User: The target is a bacterial SCP2 domain-containing protein, with this sequence: MTTKEIFNEMQKRMDGNPAKLAGIKAVYQFDISGADPGIYSVAIADGKGVVSEGTSASADITIAMASNDFADMVEGSLDSITAFMGGKLKVKGDMMLAMQLQSLIK

The starting design is a 90-residue minibinder: SKEARNERQITLFFIFLVNLMIAILLYKALMAGDRKKAKEALKNFKNSLKLFEKEVKKIPKSDPDHKKFKKMYEEYKAAYEALKKMFEAQ

Backbone model:
């Protein structure tokens, strides 16, 4: 999947599951570099999630990685702990807010 | 279908992110000696791993994705066990 396709699928999942977004109020920024780059923001509030392209001034947490590594994680070829420990995945911000994404997987 | 596979991959990706964030929070709480936060993070990590295992079990063993996500699950489980041992050693 391309970077844009991954975020399009994230938008579709949030649109299909508004009840799972209840109780989430956070802005997640994804800084994707490399061959298929882009900056994407996932804003979740009031049972609604919106993916936007571009930098968010209000990002609560920022996740940064190269597009190839990002796609490899989605495909199941790269685990996120290995990526984090090796410097391929960088995280800045409030990690307690990141845990609220659990509602999307229940 | 391709759409069904894409939805599954996105679900598992969110599980990866959640597990990573809990692991980082748990590690930070352990380093700070904050046993209350560490205990809560440990519980959340265990629960998230149960969800991850359930999602992997939904993938047919004949599907190449089963092996890929099973491997990831085992790596997160190993990280959980290591952090649990650190908690118990305090």
């Amino acid at each position: 999947m391309t970077t844009k396709e991954i975020f399009n699928e994230m938008q579709k999942r949030m649109d299909g599951n508004p009840a799972k977004l209840a109780g989430i109020k956070a802005v997640y920024q994804f800084d994707i570099s490399g061959a298929d780059p882009g900056i994407y923001s996932v804003a979740i509030a009031d049972g609604k999630g919106v993916v936007s392209e571009g930098t968010s001034a209000s990002a609560d947490i920022t996740i940064a990685m190269a597009s190839n590594d990002f796609a490899d994680m989605v495909e199941g070829s790269l685990d996120s702990i290995t990526a984090f420990m090796g410097g391929k995945l960088k995280v800045k911000g409030d990690m307690m807010l990141a845990m609220q994404l659990q509602s999307l997987i229940k | 279908s391709k759409e069904a596979r894409n939805e599954r991959q996105i679900t598992l990706f969110f599980i990866f992110l959640v597990n990573l964030m809990i692991a980082i929070l748990l590690y930070k709480a352990l380093m700070a000696g904050d046993r209350k936060k560490a205990k809560e993070a440990l519980k959340n990590f265990k629960n998230s791993l149960k969800l991850f295992e359930k999602e992997v079990k939904k993938i047919p063993k004949s599907d190449p994705d089963h092996k890929k996500f099973k491997k990831m699950y085992e790596e997160y489980k190993a990280a959980y066990e290591a952090l649990k041992k650190m908690f118990e050693a305090q």

Where do they meet?

Expert: The binder's first helix lies along a largely hydrophobic site that includes target M10, F30, M73, F84, M95 and L101, with charged R13, E75 and D79 around it. Helix 2 touches target M99 and I105, and helix 3 meets the stretch from E75 to I81. All structures and effects of edits here come from computational prediction, not from measurement.

User: Each step edits the parent, the best design so far. What does F14M+I24E do to the starting one?

Expert: It is predicted to be strongly deleterious and is dropped. In helix 1, F14 rests against target M10, L101 and L104, and I24 against F84 and M95. The variant cannot be placed reliably. Putting glutamate among nonpolar groups is a plausible cost, but the edits are not separated.

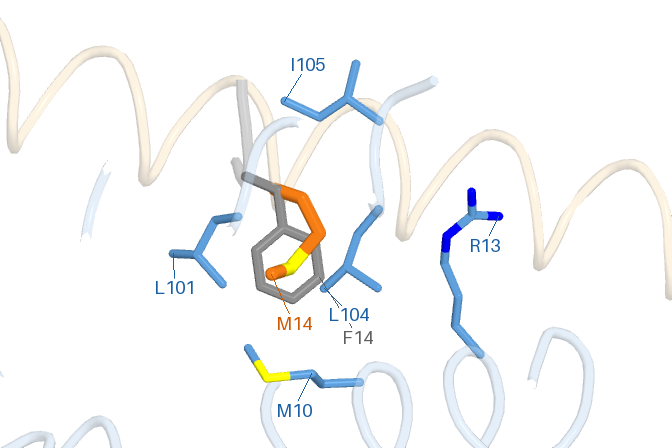
F14M beside target M10, L101 and L104, with the old side chain gray, the new one orange and target residues blue. Here and below, any dashes link polar atoms that lie close in one sampled model; a bond that most other predictions lack is treated as absent in the text.

User: What about F14L?

Expert: Predicted affinity rises, and this becomes the parent. Leucine keeps target L104 and trades M10 and L101 for I105. A smaller, branched hydrophobic side chain may fit here better than a flat ring.

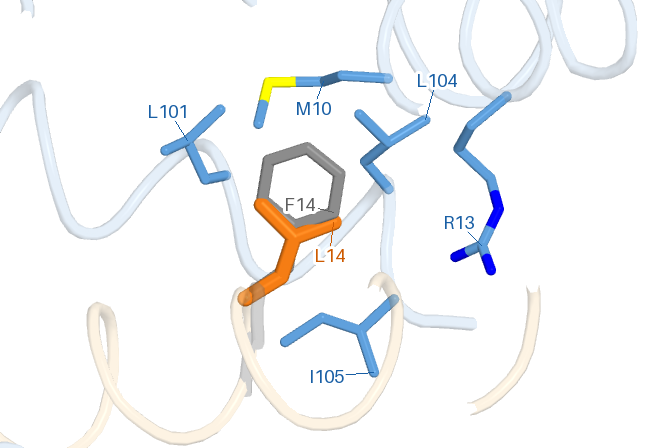
F14L among target M10, L101, L104 and I105.

User: And M21L+I22L, further along helix 1?

Expert: The pair is predicted to be neutral, so the parent stays. L21 retains target I61, V91 and A98 but lacks methionine's reach to I63 and M95. Position 22 touches target M99 either way.

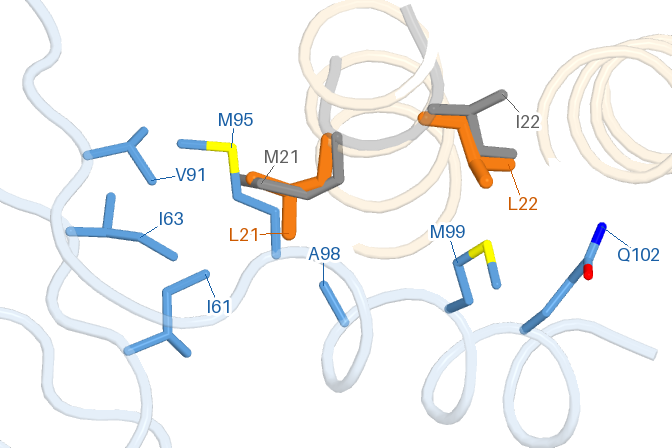
M21L+I22L with target I61, I63, V91, M95, A98 and M99.

User: How does R5M+N6Q fare?

Expert: Predicted affinity falls sharply, and neither edit is kept. Near the start of helix 1, R5 forms a salt bridge with target E75, while N6 sits against M1 and E9. The variant has no dependable bound arrangement, leaving the cause unclear.

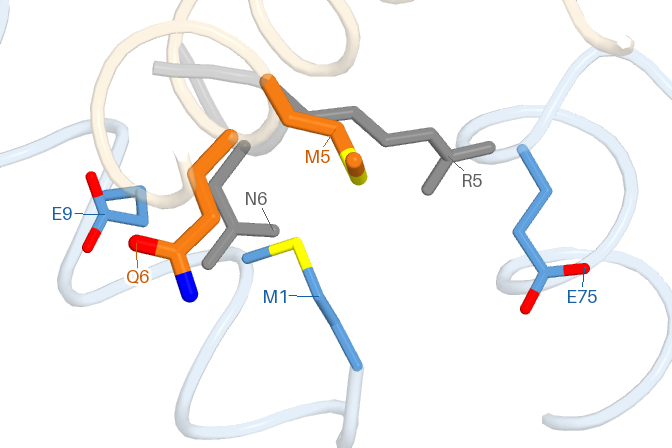
R5M+N6Q near target M1, E9 and E75.

User: What happens with E3L+F16M?

Expert: It is predicted to strengthen binding greatly, and both edits carry forward. Position 3 has no persistent target contact before or after. M16, like phenylalanine, lies against target M73 and makes a backbone hydrogen bond to S80. Its flexibility might help helix 1 settle, as binder A23 now reaches target I81, but neither edit can be credited alone.

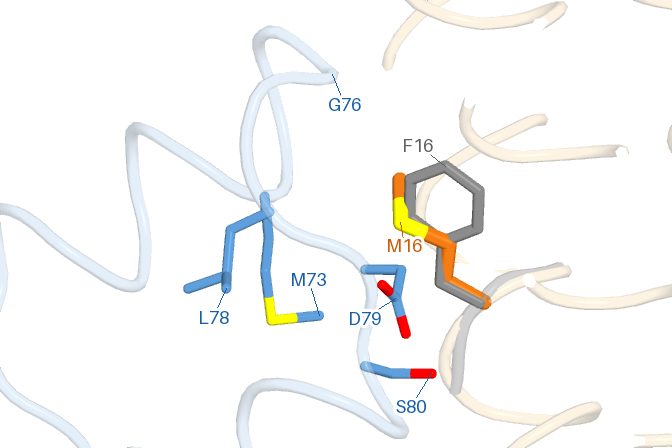
F16M beside target M73 and S80.

User: What about L25Y+S48N?

Expert: Predicted affinity hardly moves, so the parent stands. Tyrosine meets the same target methionines as leucine: M95, M96 and M99. In helix 2, N48 turns a glancing contact with target Q102 into a hydrogen bond, while binder Q9 loses its bond to the backbone of target V74.

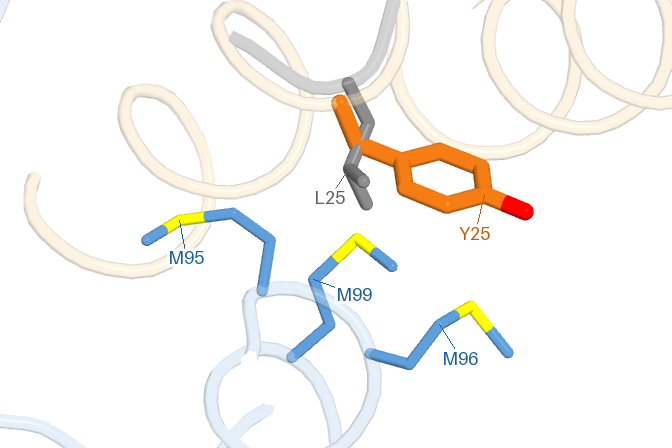
L25Y against target M95, M96 and M99.

User: And I22R+L51F?

Expert: This step is predicted to weaken binding greatly and is discarded. R22 keeps target M99 and adds a hydrogen bond to Q102, and F51 in helix 2 engages I105 and K106 more fully than leucine. However, binder L14 loses target L104, and polar links to E75 and V74 disappear. The larger side chains may disturb the overall fit.

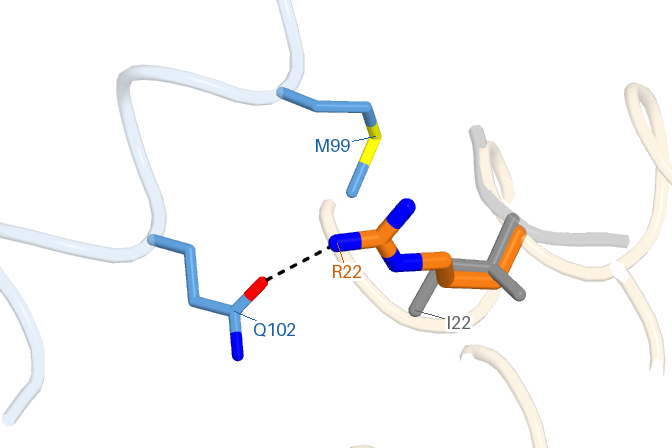
I22R beside target M99 and Q102.

User: What does R5K+L25M do?

Expert: It is predicted to be neutral and is not adopted. K5 gives up the salt bridge to target E75, suggesting that this pairing is dispensable. M25 preserves the contacts with target M95, M96 and M99, a patch that seems to accept varied hydrophobic shapes.

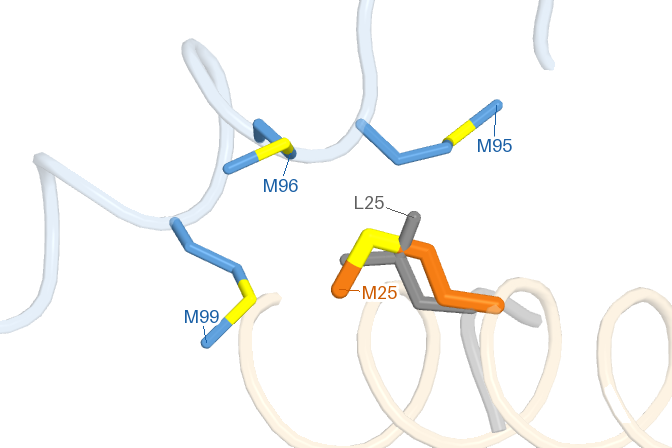
L25M against target M95, M96 and M99.

User: What about I22L by itself?

Expert: Predicted affinity falls steeply, so isoleucine stays. Leucine still touches target M99, though binder A23 loses I81 and the polar links to target V74 and E75 go. The local contact does not explain this. The same edit is tolerated alongside M21L in an earlier parent, so its effect apparently depends on context.

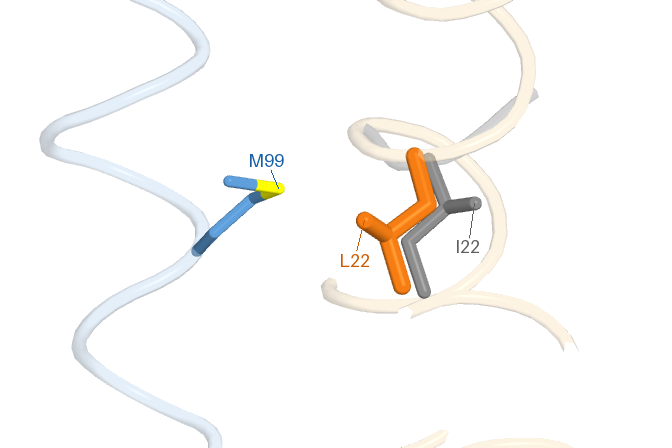
I22L next to target M99.

User: And E7D?

Expert: Predicted binding is essentially unchanged, as is the parent. The shorter aspartate in helix 1 forms a salt bridge with target R13, which glutamate only grazes. Such pairs compete with water, which may limit the gain.

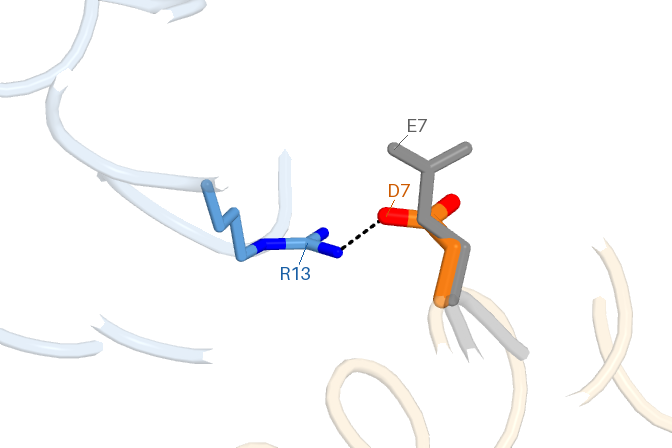
E7D next to target R13.

User: How does I10W+M16H turn out?

Expert: It is predicted to be highly deleterious and is set aside. W10 contacts target M10 and R13 instead of E9, while H16 stays against M73 and hydrogen-bonds to its backbone and to S80. Binder R5 and N6 lose their partners, so tryptophan's bulk may displace the start of helix 1, although histidine's polarity could also matter.

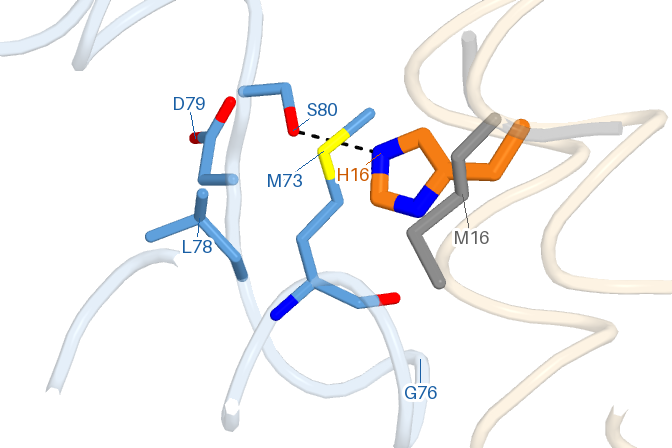
M16H beside target M73 and S80.

User: What about V18M+Y76D?

Expert: The pair is predicted to be beneficial and makes the new parent. M18 keeps valine's contacts with target L101, Q102 and I105 and extends to A98 and M99. In helix 3, D76 gives up tyrosine's packing and its hydrogen bonds to target S80, and sits near the like-charged D79. Methionine's reach plausibly outweighs that loss, but no variant isolates it.

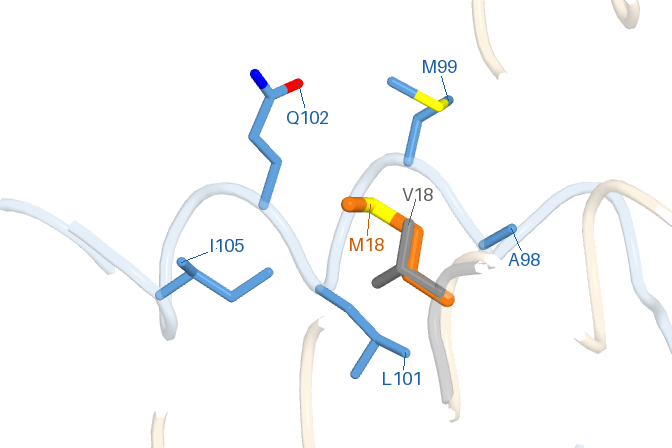
V18M among target A98, M99, L101, Q102 and I105.

User: And F45V, in helix 2?

Expert: It is predicted to weaken binding, so F45 remains. Phenylalanine only brushes target I81, and valine makes no lasting contact. Binder A23 also loses I81, hinting that the ring supports the binder's own packing.

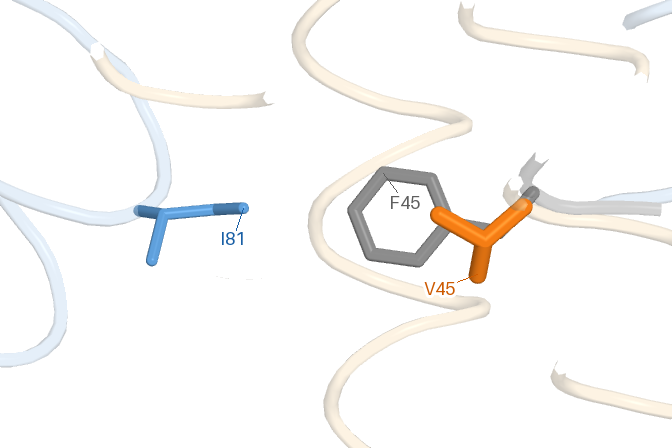
F45V near target I81.

User: What does E40K+M72N do?

Expert: Predicted affinity stays about level, and neither edit is retained. Position 40 in helix 2 has no steady target partner either way. In helix 3, M72 spans target G76 to D79, whereas N72 touches D79 and hydrogen-bonds to the G76 backbone, perhaps an even trade.

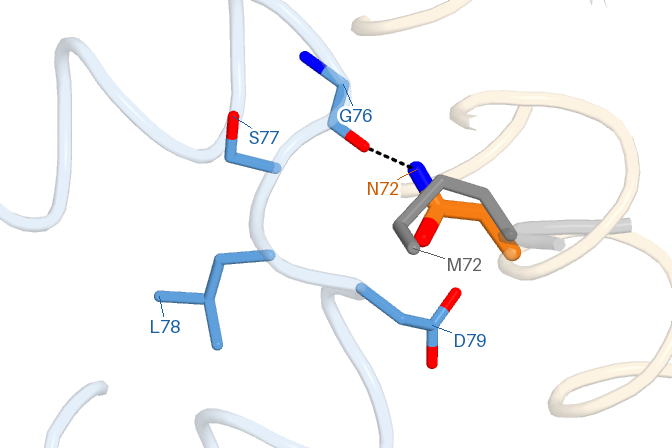
M72N along target G76, S77, L78 and D79.

User: And L14E+L25K?

Expert: Predicted affinity falls a long way, and the parent is kept. E14 leaves target L104 and I105 for a salt bridge with R13, while K25 loses M95 and M96. Both edits put charge where leucine meets nonpolar surface, which probably explains the drop.

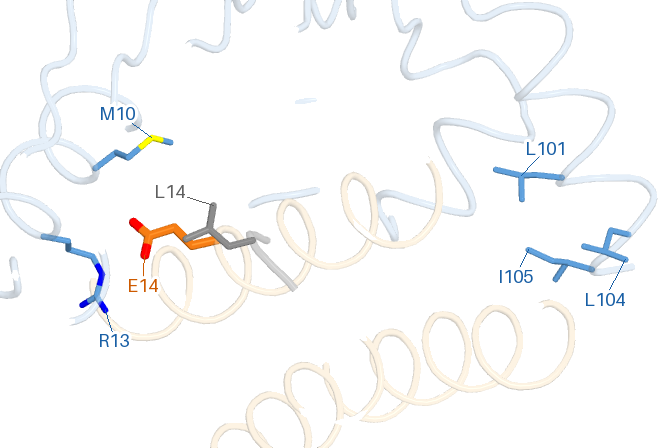
L14E with target R13, L104 and I105.

User: How about F13W+E55D?

Expert: It is predicted to weaken binding severely and is rejected. W13 still meets target M10, F70, M73 and V74, but the binder shifts. In helix 2, D55 pairs with target K20, whereas E55 lies near K106. The bigger ring may not fit the original placement, though either edit could contribute.

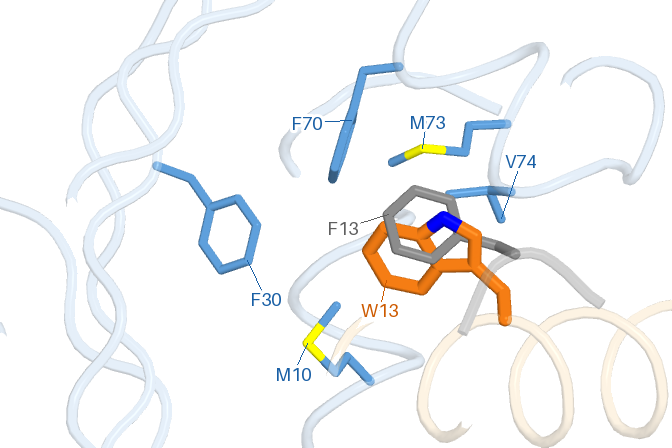
F13W among target M10, F70, M73 and V74.

User: What about E40K alone?

Expert: It is predicted to be neutral and is left out. Neither side chain consistently reaches the target, which likely explains why reversing the charge matters so little.

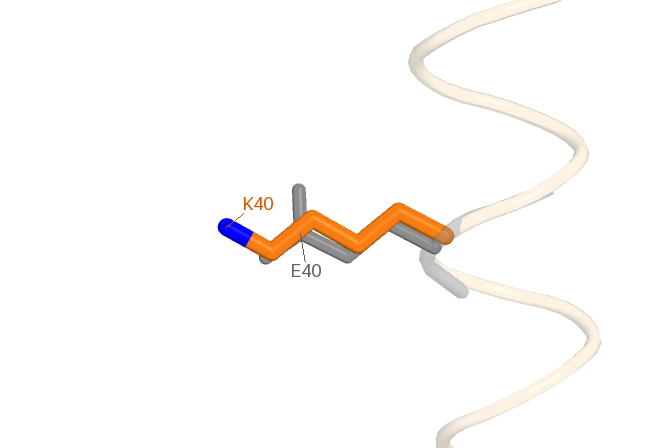
E40K, with no target residue close enough to be drawn.

User: And L17Y+D76G?

Expert: This step is predicted to be very deleterious and is not kept. L17 nestles against target F30, I63 and L101, and binder D76 lies near target D79. No reliable complex emerges for the variant. Tyrosine may crowd a nonpolar pocket, and glycine may destabilize helix 3.

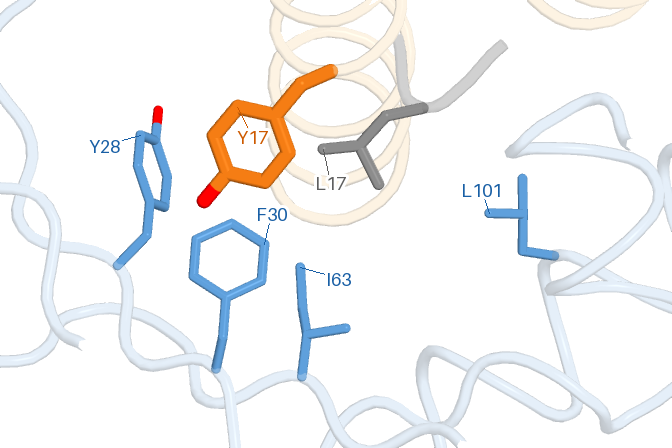
L17Y among target Y28, F30, I63 and L101.

User: What does F13Y+A79F do?

Expert: Predicted affinity falls heavily, so the parent holds. Y13 keeps phenylalanine's partners, and F79 in helix 3 touches target I105 as well as I81. But the binder moves, and its L14 and I15 lose I105. The added hydroxyl or the extra bulk at 79 could be responsible.

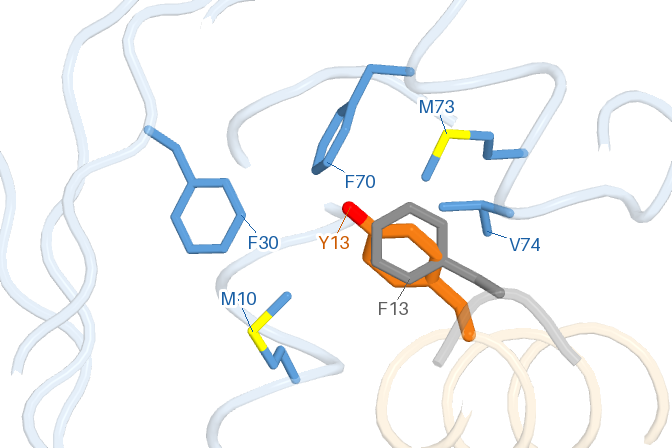
F13Y among target M10, F70, M73 and V74.

User: Which design comes out best overall?

Expert: The one carrying E3L+F14L+F16M+V18M+Y76D, which has a confidently modelled interface and is predicted to bind far more strongly than the start. Its sequence is: SKLARNERQITLFLIMLMNLMIAILLYKALMAGDRKKAKEALKNFKNSLKLFEKEVKKIPKSDPDHKKFKKMYEEDKAAYEALKKMFEAQ

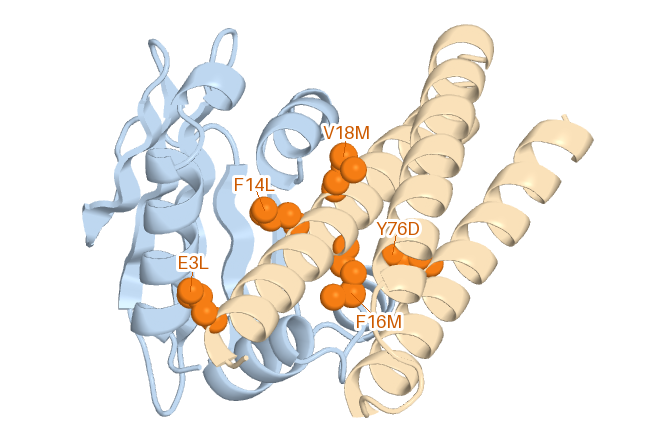
The whole final complex, with the target pale blue, the binder pale orange and side chains that differ from the start as orange spheres.

User: What does this target want from a binder?

Expert: The predictions favor a helix with a closely fitted hydrophobic face. Binder F13 sits against target M10, F70, M73 and V74, and binder L17 against target F30, I63 and L101. Leucine is preferred to phenylalanine at 14, facing target L104 and I105. Flexible methionines at 16 and 18 appear in favored designs, though each arrives with a second edit. Binder L20, M21, I22, I24 and L25 continue the face over target F84, M95 and M99. Isoleucine is the safer choice at 22, while 25 accepts leucine, methionine or tyrosine. In helix 2, F45 is worth keeping.

There is more freedom at binder positions 7, 40, 48 and 72, where the polar substitutions tried bring no predicted gain. The predictions argue against charge at 14, 24 or 25 and against larger aromatics at 10, 13 or 17, with the caution that these all come from paired edits. They favor preserving the nonpolar fit over adding hydrogen bonds or salt bridges.